Engineer: The target is UPF0235 protein E2598_12195 from Sphingomonadales: MTPTFWRTDGEDALLAIRLTPRSAKEQISGLWQDEKGAVWLQVQVRAVPEKGRANDALLRLLAKALHIPAKTMKLDSGDTSRLKRVRLIGKAQEVADLTKEWMKDDNGQAD

The starting antibody Fv is: VH: QVQLQESGPGLVKPSQTLSLTCSFSGFSLSLFLTGVGWIRQPSGKGLEWLAYIDSDGDTDYNPSLKSRLTISKDTSKNQVSLKITSVTAADTAVYFCARSFLNALNYWGQGTLVTVSS VL: DIQMTQSTSSLSASVGDRVTITCRASQRIDMSLAWYQQKPGKAVKLLIYYTTFLRSGVPSRFSGSGSGTDYTLTISSLQQEDFATYFCQQLYSIPRTFGQGTKLEIK

Analyst: All structures and binding outcomes here are computed predictions, and none comes from an assay.

Engineer: Numbering each chain sequentially, is VL F53K in CDR-L2 good or bad for binding?

Analyst: Very bad, by prediction. VL Phe53 rests against the target's Pro3, Gln33 and Val39, whereas the lysine mutant cannot be placed on the target with confidence. A charge is probably unwelcome on this largely nonpolar patch. The starting design remains the incumbent.

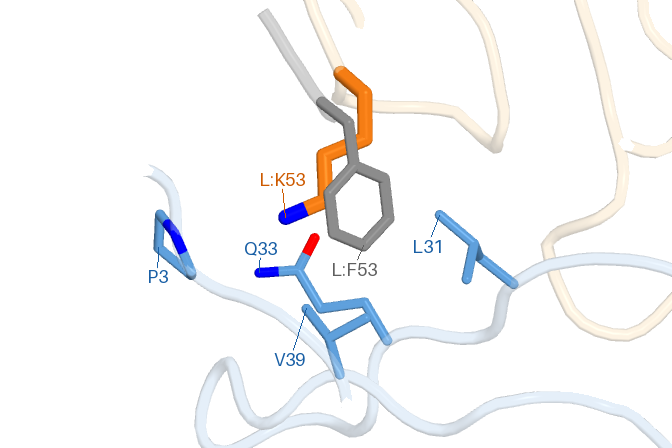
VL F53K, with the old side chain gray, the new one orange, and target Pro3, Leu31, Gln33 and Val39 blue. Only one of the repeated predictions is pictured each time, with dashes for its possible hydrogen bonds; some don't hold up in repeat predictions, and the text doesn't count them.

Engineer: True or false: VH T34W in CDR-H1 makes the antibody a weaker binder.

Analyst: False; predicted binding barely moves. Threonine grazes target Trp102, and the much larger tryptophan only grazes Glu101 and Trp102. The pose shifts, giving VH Asp56 a salt bridge to target Lys64, but VH Leu31 packing and the VH Phe32 backbone hydrogen bond to Trp102 are lost, as is VH Tyr107 packing against target Gln109. These changes may offset one another. The incumbent stays.

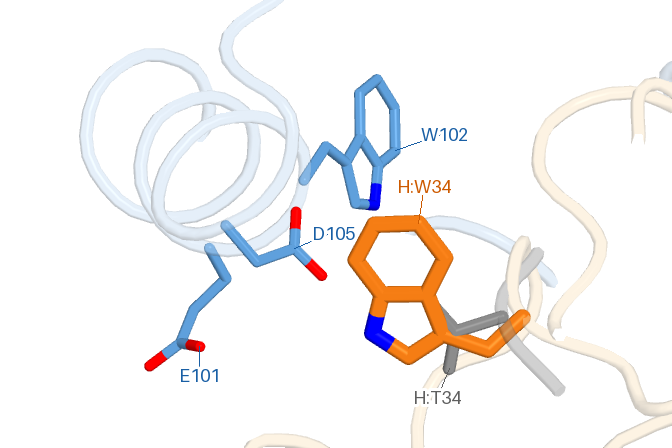
VH T34W beside target Glu101, Trp102 and Asp105.

Engineer: Categorise VH F32Y in CDR-H1: affinity-enhancing, affinity-reducing or affinity-neutral.

Analyst: Affinity-enhancing, as modelled. Either ring lies against Ala65 in a target helix, and either residue makes a backbone hydrogen bond to target Trp102. The added hydroxyl could suit a partly exposed site, but the unchanged contacts do not explain the gain. This mutant becomes the incumbent.

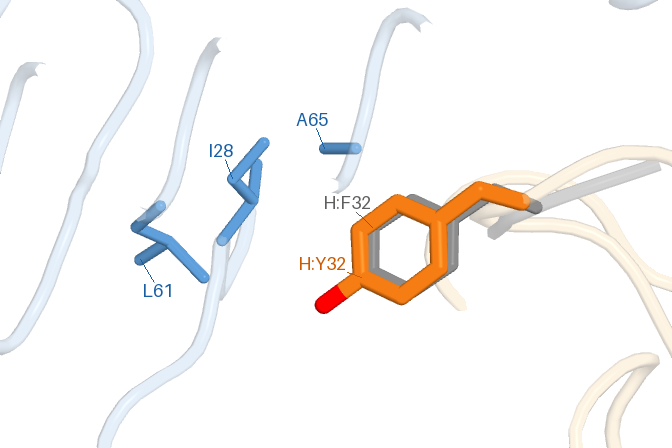
VH F32Y with target Ile28, Leu61 and Ala65.

Engineer: Does VH S30A, in the same loop, disrupt association with the target?

Analyst: No, predicted association is essentially unaffected. Removing the hydroxyl gives up a faint contact with target His67, while VH Leu102 picks up packing against target Gly30. The serine seems to contribute little, and the incumbent stands.

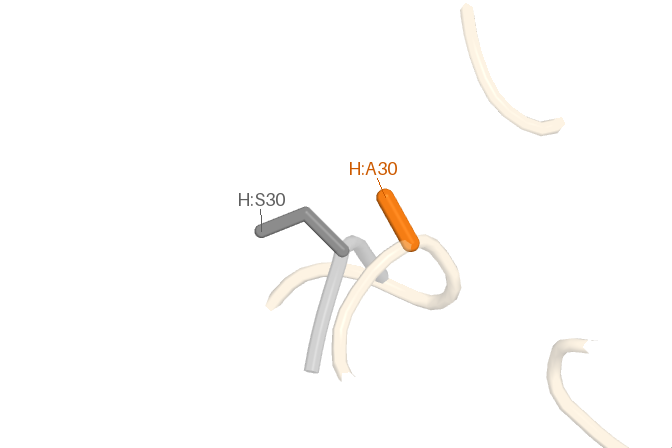
VH S30A, with no target residue near enough to draw.

Engineer: Is the antibody a worse binder after VL F53V than the incumbent is?

Analyst: No, it is expected to bind about the same. In the incumbent, VL Phe53 lies against the target's strand residues Leu31 and Val39. Valine keeps both and adds Pro3, and VH Leu102 again meets target Gly30. This patch apparently accepts a small hydrophobic group in place of a ring. The mutation is not carried forward.

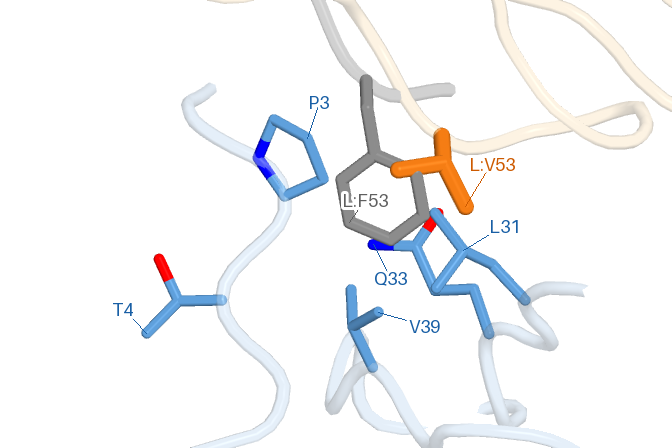
VL F53V among target Pro3, Thr4, Leu31, Gln33 and Val39.

Engineer: Predict the direction in which VL F53L shifts affinity.

Analyst: Upward; predicted affinity rises. Leucine only brushes target Leu31 and Val39, where phenylalanine packs more fully, so the contacts alone do not account for it. Its shape may fit this nonpolar site more comfortably than the broad ring or the shorter valine. VL Leu53 joins VH Tyr32 in the incumbent.

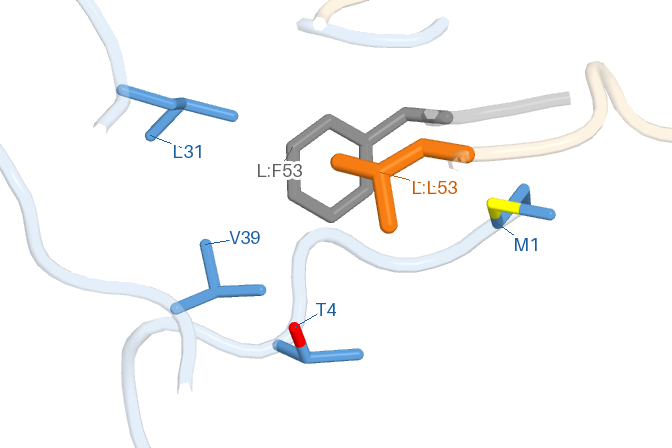
VL F53L with target Met1, Thr4, Leu31 and Val39.

Engineer: Good or bad for binding: VH Y32F with VL M31T/L53F?

Analyst: Bad, the prediction says. VH Phe32 keeps target Ala65 and the backbone bond to Trp102, but loses the packing against Ile28 that tyrosine shows in the incumbent. In CDR-L1, VL Thr31 trades a light touch on target Gln33 for one on Trp32. VL Phe53 covers target Pro3, Leu31, Gln33 and Val39, more than leucine does. Undoing both earlier gains plausibly explains the decline, though no mutation is isolated here. The incumbent holds.

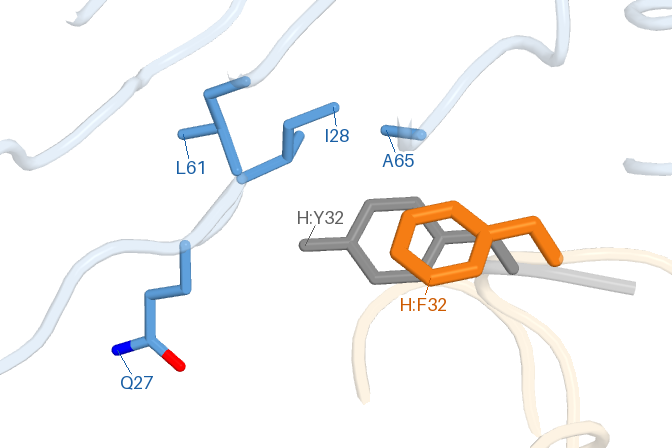
VH Y32F beside target Gln27, Ile28, Leu61 and Ala65.

Engineer: True or false: VH Y32V/R99D with VL Y50I makes a weaker binder.

Analyst: True, it is predicted to be far weaker, with no reliable bound arrangement. In the incumbent, VH Tyr32 contacts target Ile28 and Ala65, and VL Tyr50 in CDR-L2 covers target Gly30 and Leu31. VH Arg99 in CDR-H3 hydrogen-bonds to the backbone of target Glu101 and Trp102 and leans on Lys104. Aspartate is short and cannot donate such bonds, and two aromatic surfaces vanish as well. Any of these losses could be responsible, and none of the mutations is kept.

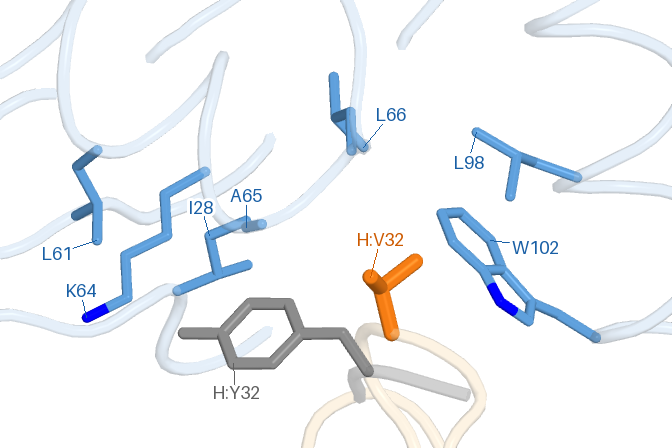
VH Y32V with target residues including Ile28, Leu61, Ala65 and Trp102.

Engineer: Is VH T59E in CDR-H2 affinity-enhancing, affinity-reducing or affinity-neutral?

Analyst: Affinity-neutral, as computed. Neither residue has a lasting contact with the target, so the new charge probably has no partner there. A hydrogen bond appears between VL Asp30 and target Trp32 without evident benefit. The incumbent is unchanged.

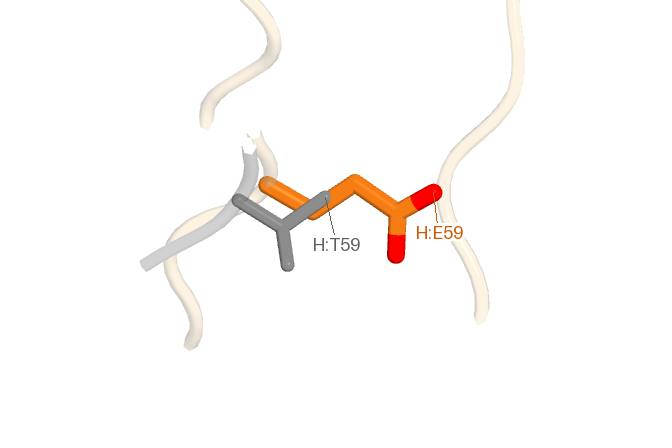
VH T59E, with no target residue within drawing distance.

Engineer: Does VH L33V/F101Y with VL M31T disrupt association?

Analyst: No, association is predicted to improve. VH Val33 in CDR-H1 keeps leucine's packing against target Ile28 and Trp102 with less bulk. VH Tyr101 in CDR-H3 keeps a ring against target Trp102 and Met103. VL Thr31 skims target Gln33, as methionine does, and also Trp32. Elsewhere, VH Tyr32 reaches target Leu61, and VH Asn106 gains a hydrogen bond to the backbone of target Met103. The loops may settle more snugly, but no single mutation can take the credit. All three enter the incumbent.

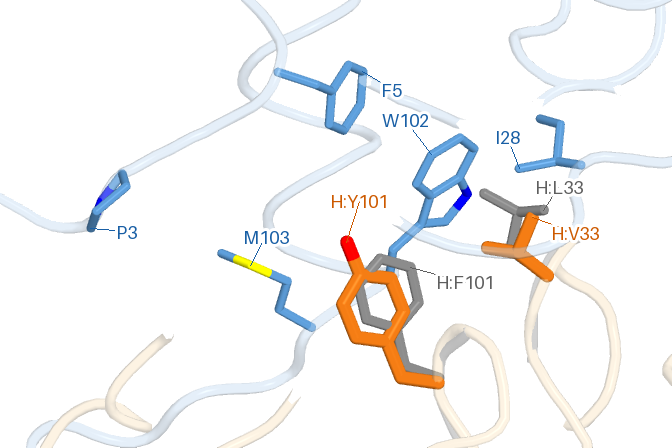
VH L33V/F101Y with target Pro3, Phe5, Ile28, Trp102 and Met103.

Engineer: Is the antibody a worse binder than the incumbent after VH V36I in CDR-H1?

Analyst: No, modelled binding is about the same. Neither valine nor isoleucine steadily engages the target, and the extra carbon is presumably accommodated within the antibody. Valine stays.

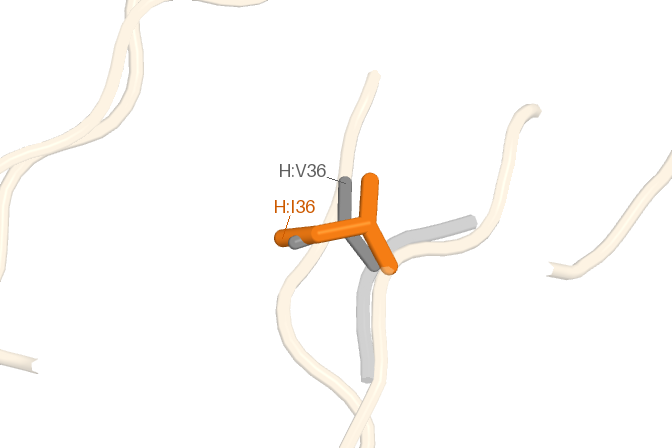
VH V36I, with no target residue close enough to show.

Engineer: In which direction does VH T34V shift affinity?

Analyst: Neither; predicted affinity is about unchanged. Swapping hydroxyl for methyl turns a glancing contact with target Trp102 into packing. Meanwhile VH Tyr32 gains contact with target Lys64 but loses its backbone bond to Trp102. As with tryptophan here, more nonpolar surface seems only to exchange one interaction for another. Threonine stays.

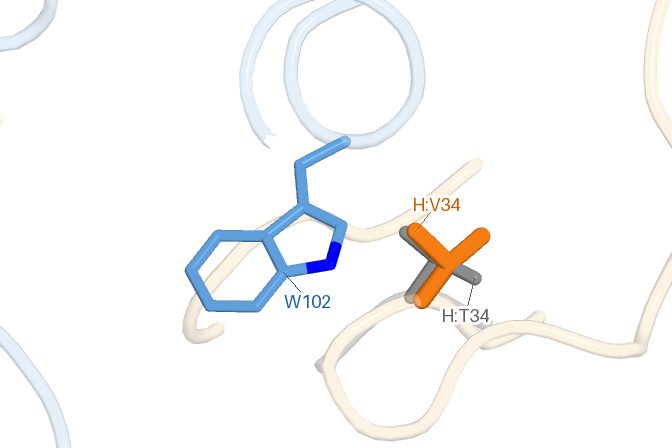
VH T34V beside target Trp102.

Engineer: Good or bad for binding: VL T52Y in CDR-L2?

Analyst: Neither good nor bad, by prediction. Threonine both hydrogen-bonds to and packs against target Gln33, while tyrosine keeps only the packing. That bond may be worth little in competition with water, or the ring may compensate. The incumbent is retained.

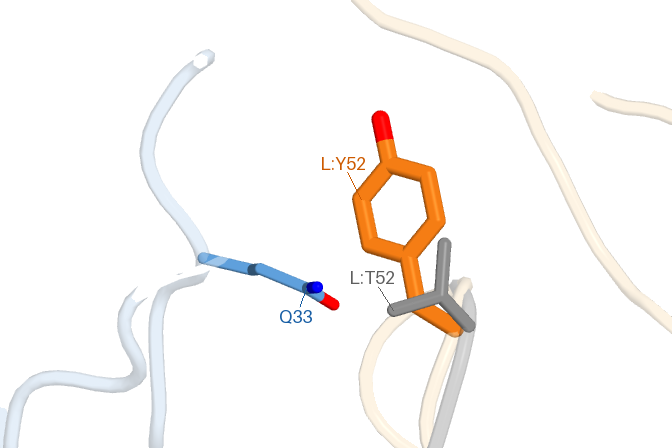
VL T52Y beside target Gln33.

Engineer: True or false: VH L31N/Y32I with VL T52Y weakens binding.

Analyst: False; computed binding hardly shifts. VH Asn31 in CDR-H1 keeps target Trp102 but loses Glu101. VH Ile32 sits against target Lys64 and Ala65, giving up Ile28, Leu61 and the backbone bond to Trp102. VL Tyr52 again lacks the bond to target Gln33. New packing may make up the difference: VH Thr34 on target Trp102, VH Leu102 on target Ile28, and VL Leu53 on target Thr2. The mutant is not adopted.

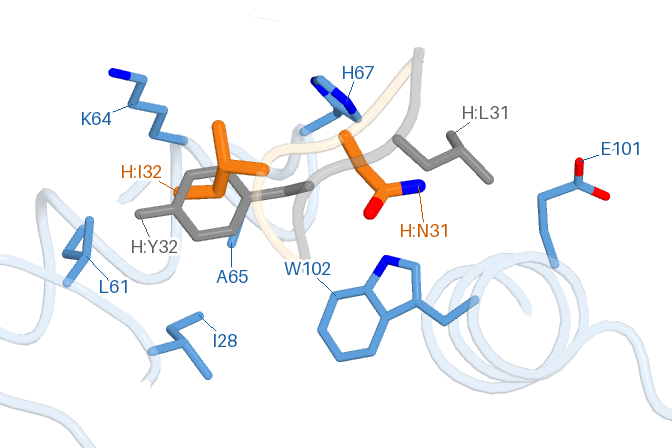
VH L31N/Y32I with target residues including Ile28, Lys64, Ala65, Glu101 and Trp102.

Engineer: Categorise VH Y101W: affinity-enhancing, affinity-reducing or affinity-neutral.

Analyst: Affinity-reducing, as modelled. Tryptophan retains tyrosine's contacts with target Trp102 and Met103 and adds Leu31, so lost packing is not the explanation. The larger ring may crowd the site, or the hydroxyl may be missed. The incumbent keeps tyrosine.

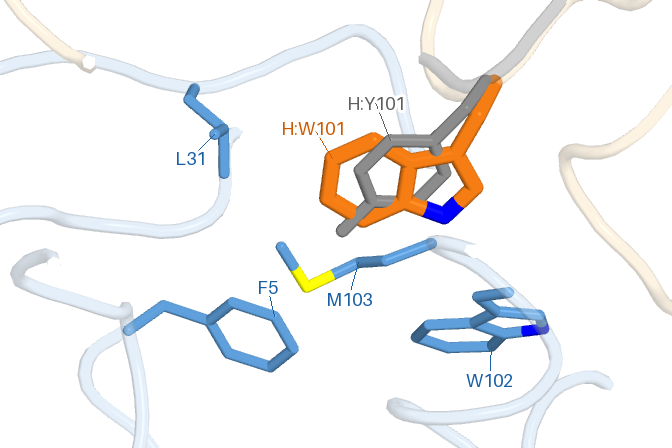
VH Y101W among target Phe5, Leu31, Trp102 and Met103.

Engineer: Does VH D54N in CDR-H2 disrupt association?

Analyst: No, association is expected to be much the same. Neither residue makes a persistent target contact, so the charge seems dispensable. Elsewhere, VH Tyr32 trades its backbone bond to target Trp102 for packing on Lys64, VH Thr34 settles against Trp102, and VH Arg99 bonds to the backbone of target Met103. The incumbent stands.

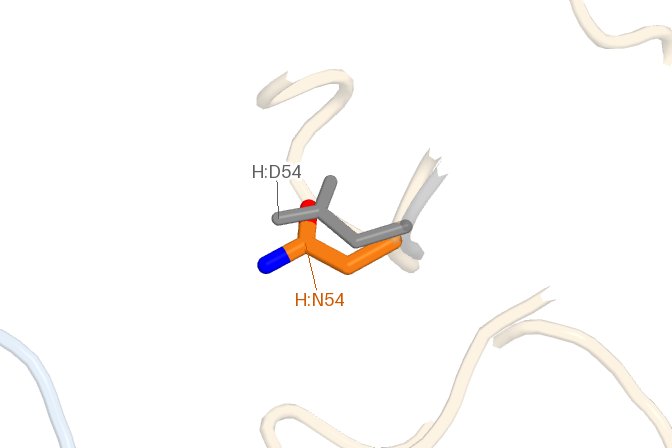
VH D54N, with no target residue near enough to appear.

Engineer: Which design comes out best overall?

Analyst: The one carrying VH F32Y/L33V/F101Y and VL M31T/F53L, which is predicted to bind far better than the start and has a confidently modelled interface: VH: QVQLQESGPGLVKPSQTLSLTCSFSGFSLSLYVTGVGWIRQPSGKGLEWLAYIDSDGDTDYNPSLKSRLTISKDTSKNQVSLKITSVTAADTAVYFCARSYLNALNYWGQGTLVTVSS VL: DIQMTQSTSSLSASVGDRVTITCRASQRIDTSLAWYQQKPGKAVKLLIYYTTLLRSGVPSRFSGSGSGTDYTLTISSLQQEDFATYFCQQLYSIPRTFGQGTKLEIK

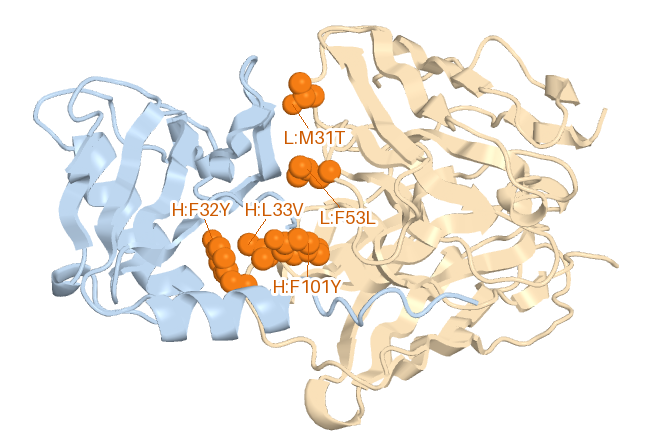
The final complex, with the target pale blue, the antibody pale orange, and side chains that differ from the start as orange spheres.

Engineer: What does this target want from a binder?

Analyst: The predictions favor hydrophobic cover for the target's helical Trp102, Met103, Leu61 and Ala65 and its strand residue Ile28. VH Leu31, Tyr32, Val33 and Tyr101 supply it, with tyrosine preferred over phenylalanine at VH 32 and over tryptophan at VH 101. Hydrogen-bonding side chains, VH Arg99, Asn106 and Tyr107, hold the target backbone from Glu101 to Lys104.

On the target's strands, Leu31 is covered by VH Leu102 and VL Tyr49 and Tyr50. VL 53, which meets target Pro3 and Val39 in the final model, suits a nonpolar residue, with leucine the best tried. Salt bridges join VL Asp30, VH Asp56 and VH Asp60 to target Arg18, Lys64 and Lys25 respectively, though no mutant tests them.

The predictions argue against lysine at VL 53, extra bulk at VH 101, and stripping VH Tyr32, VH Arg99 and VL Tyr50 together. The mutations tried outside the contact surface make little difference, and touching more of the target does not by itself raise predicted affinity.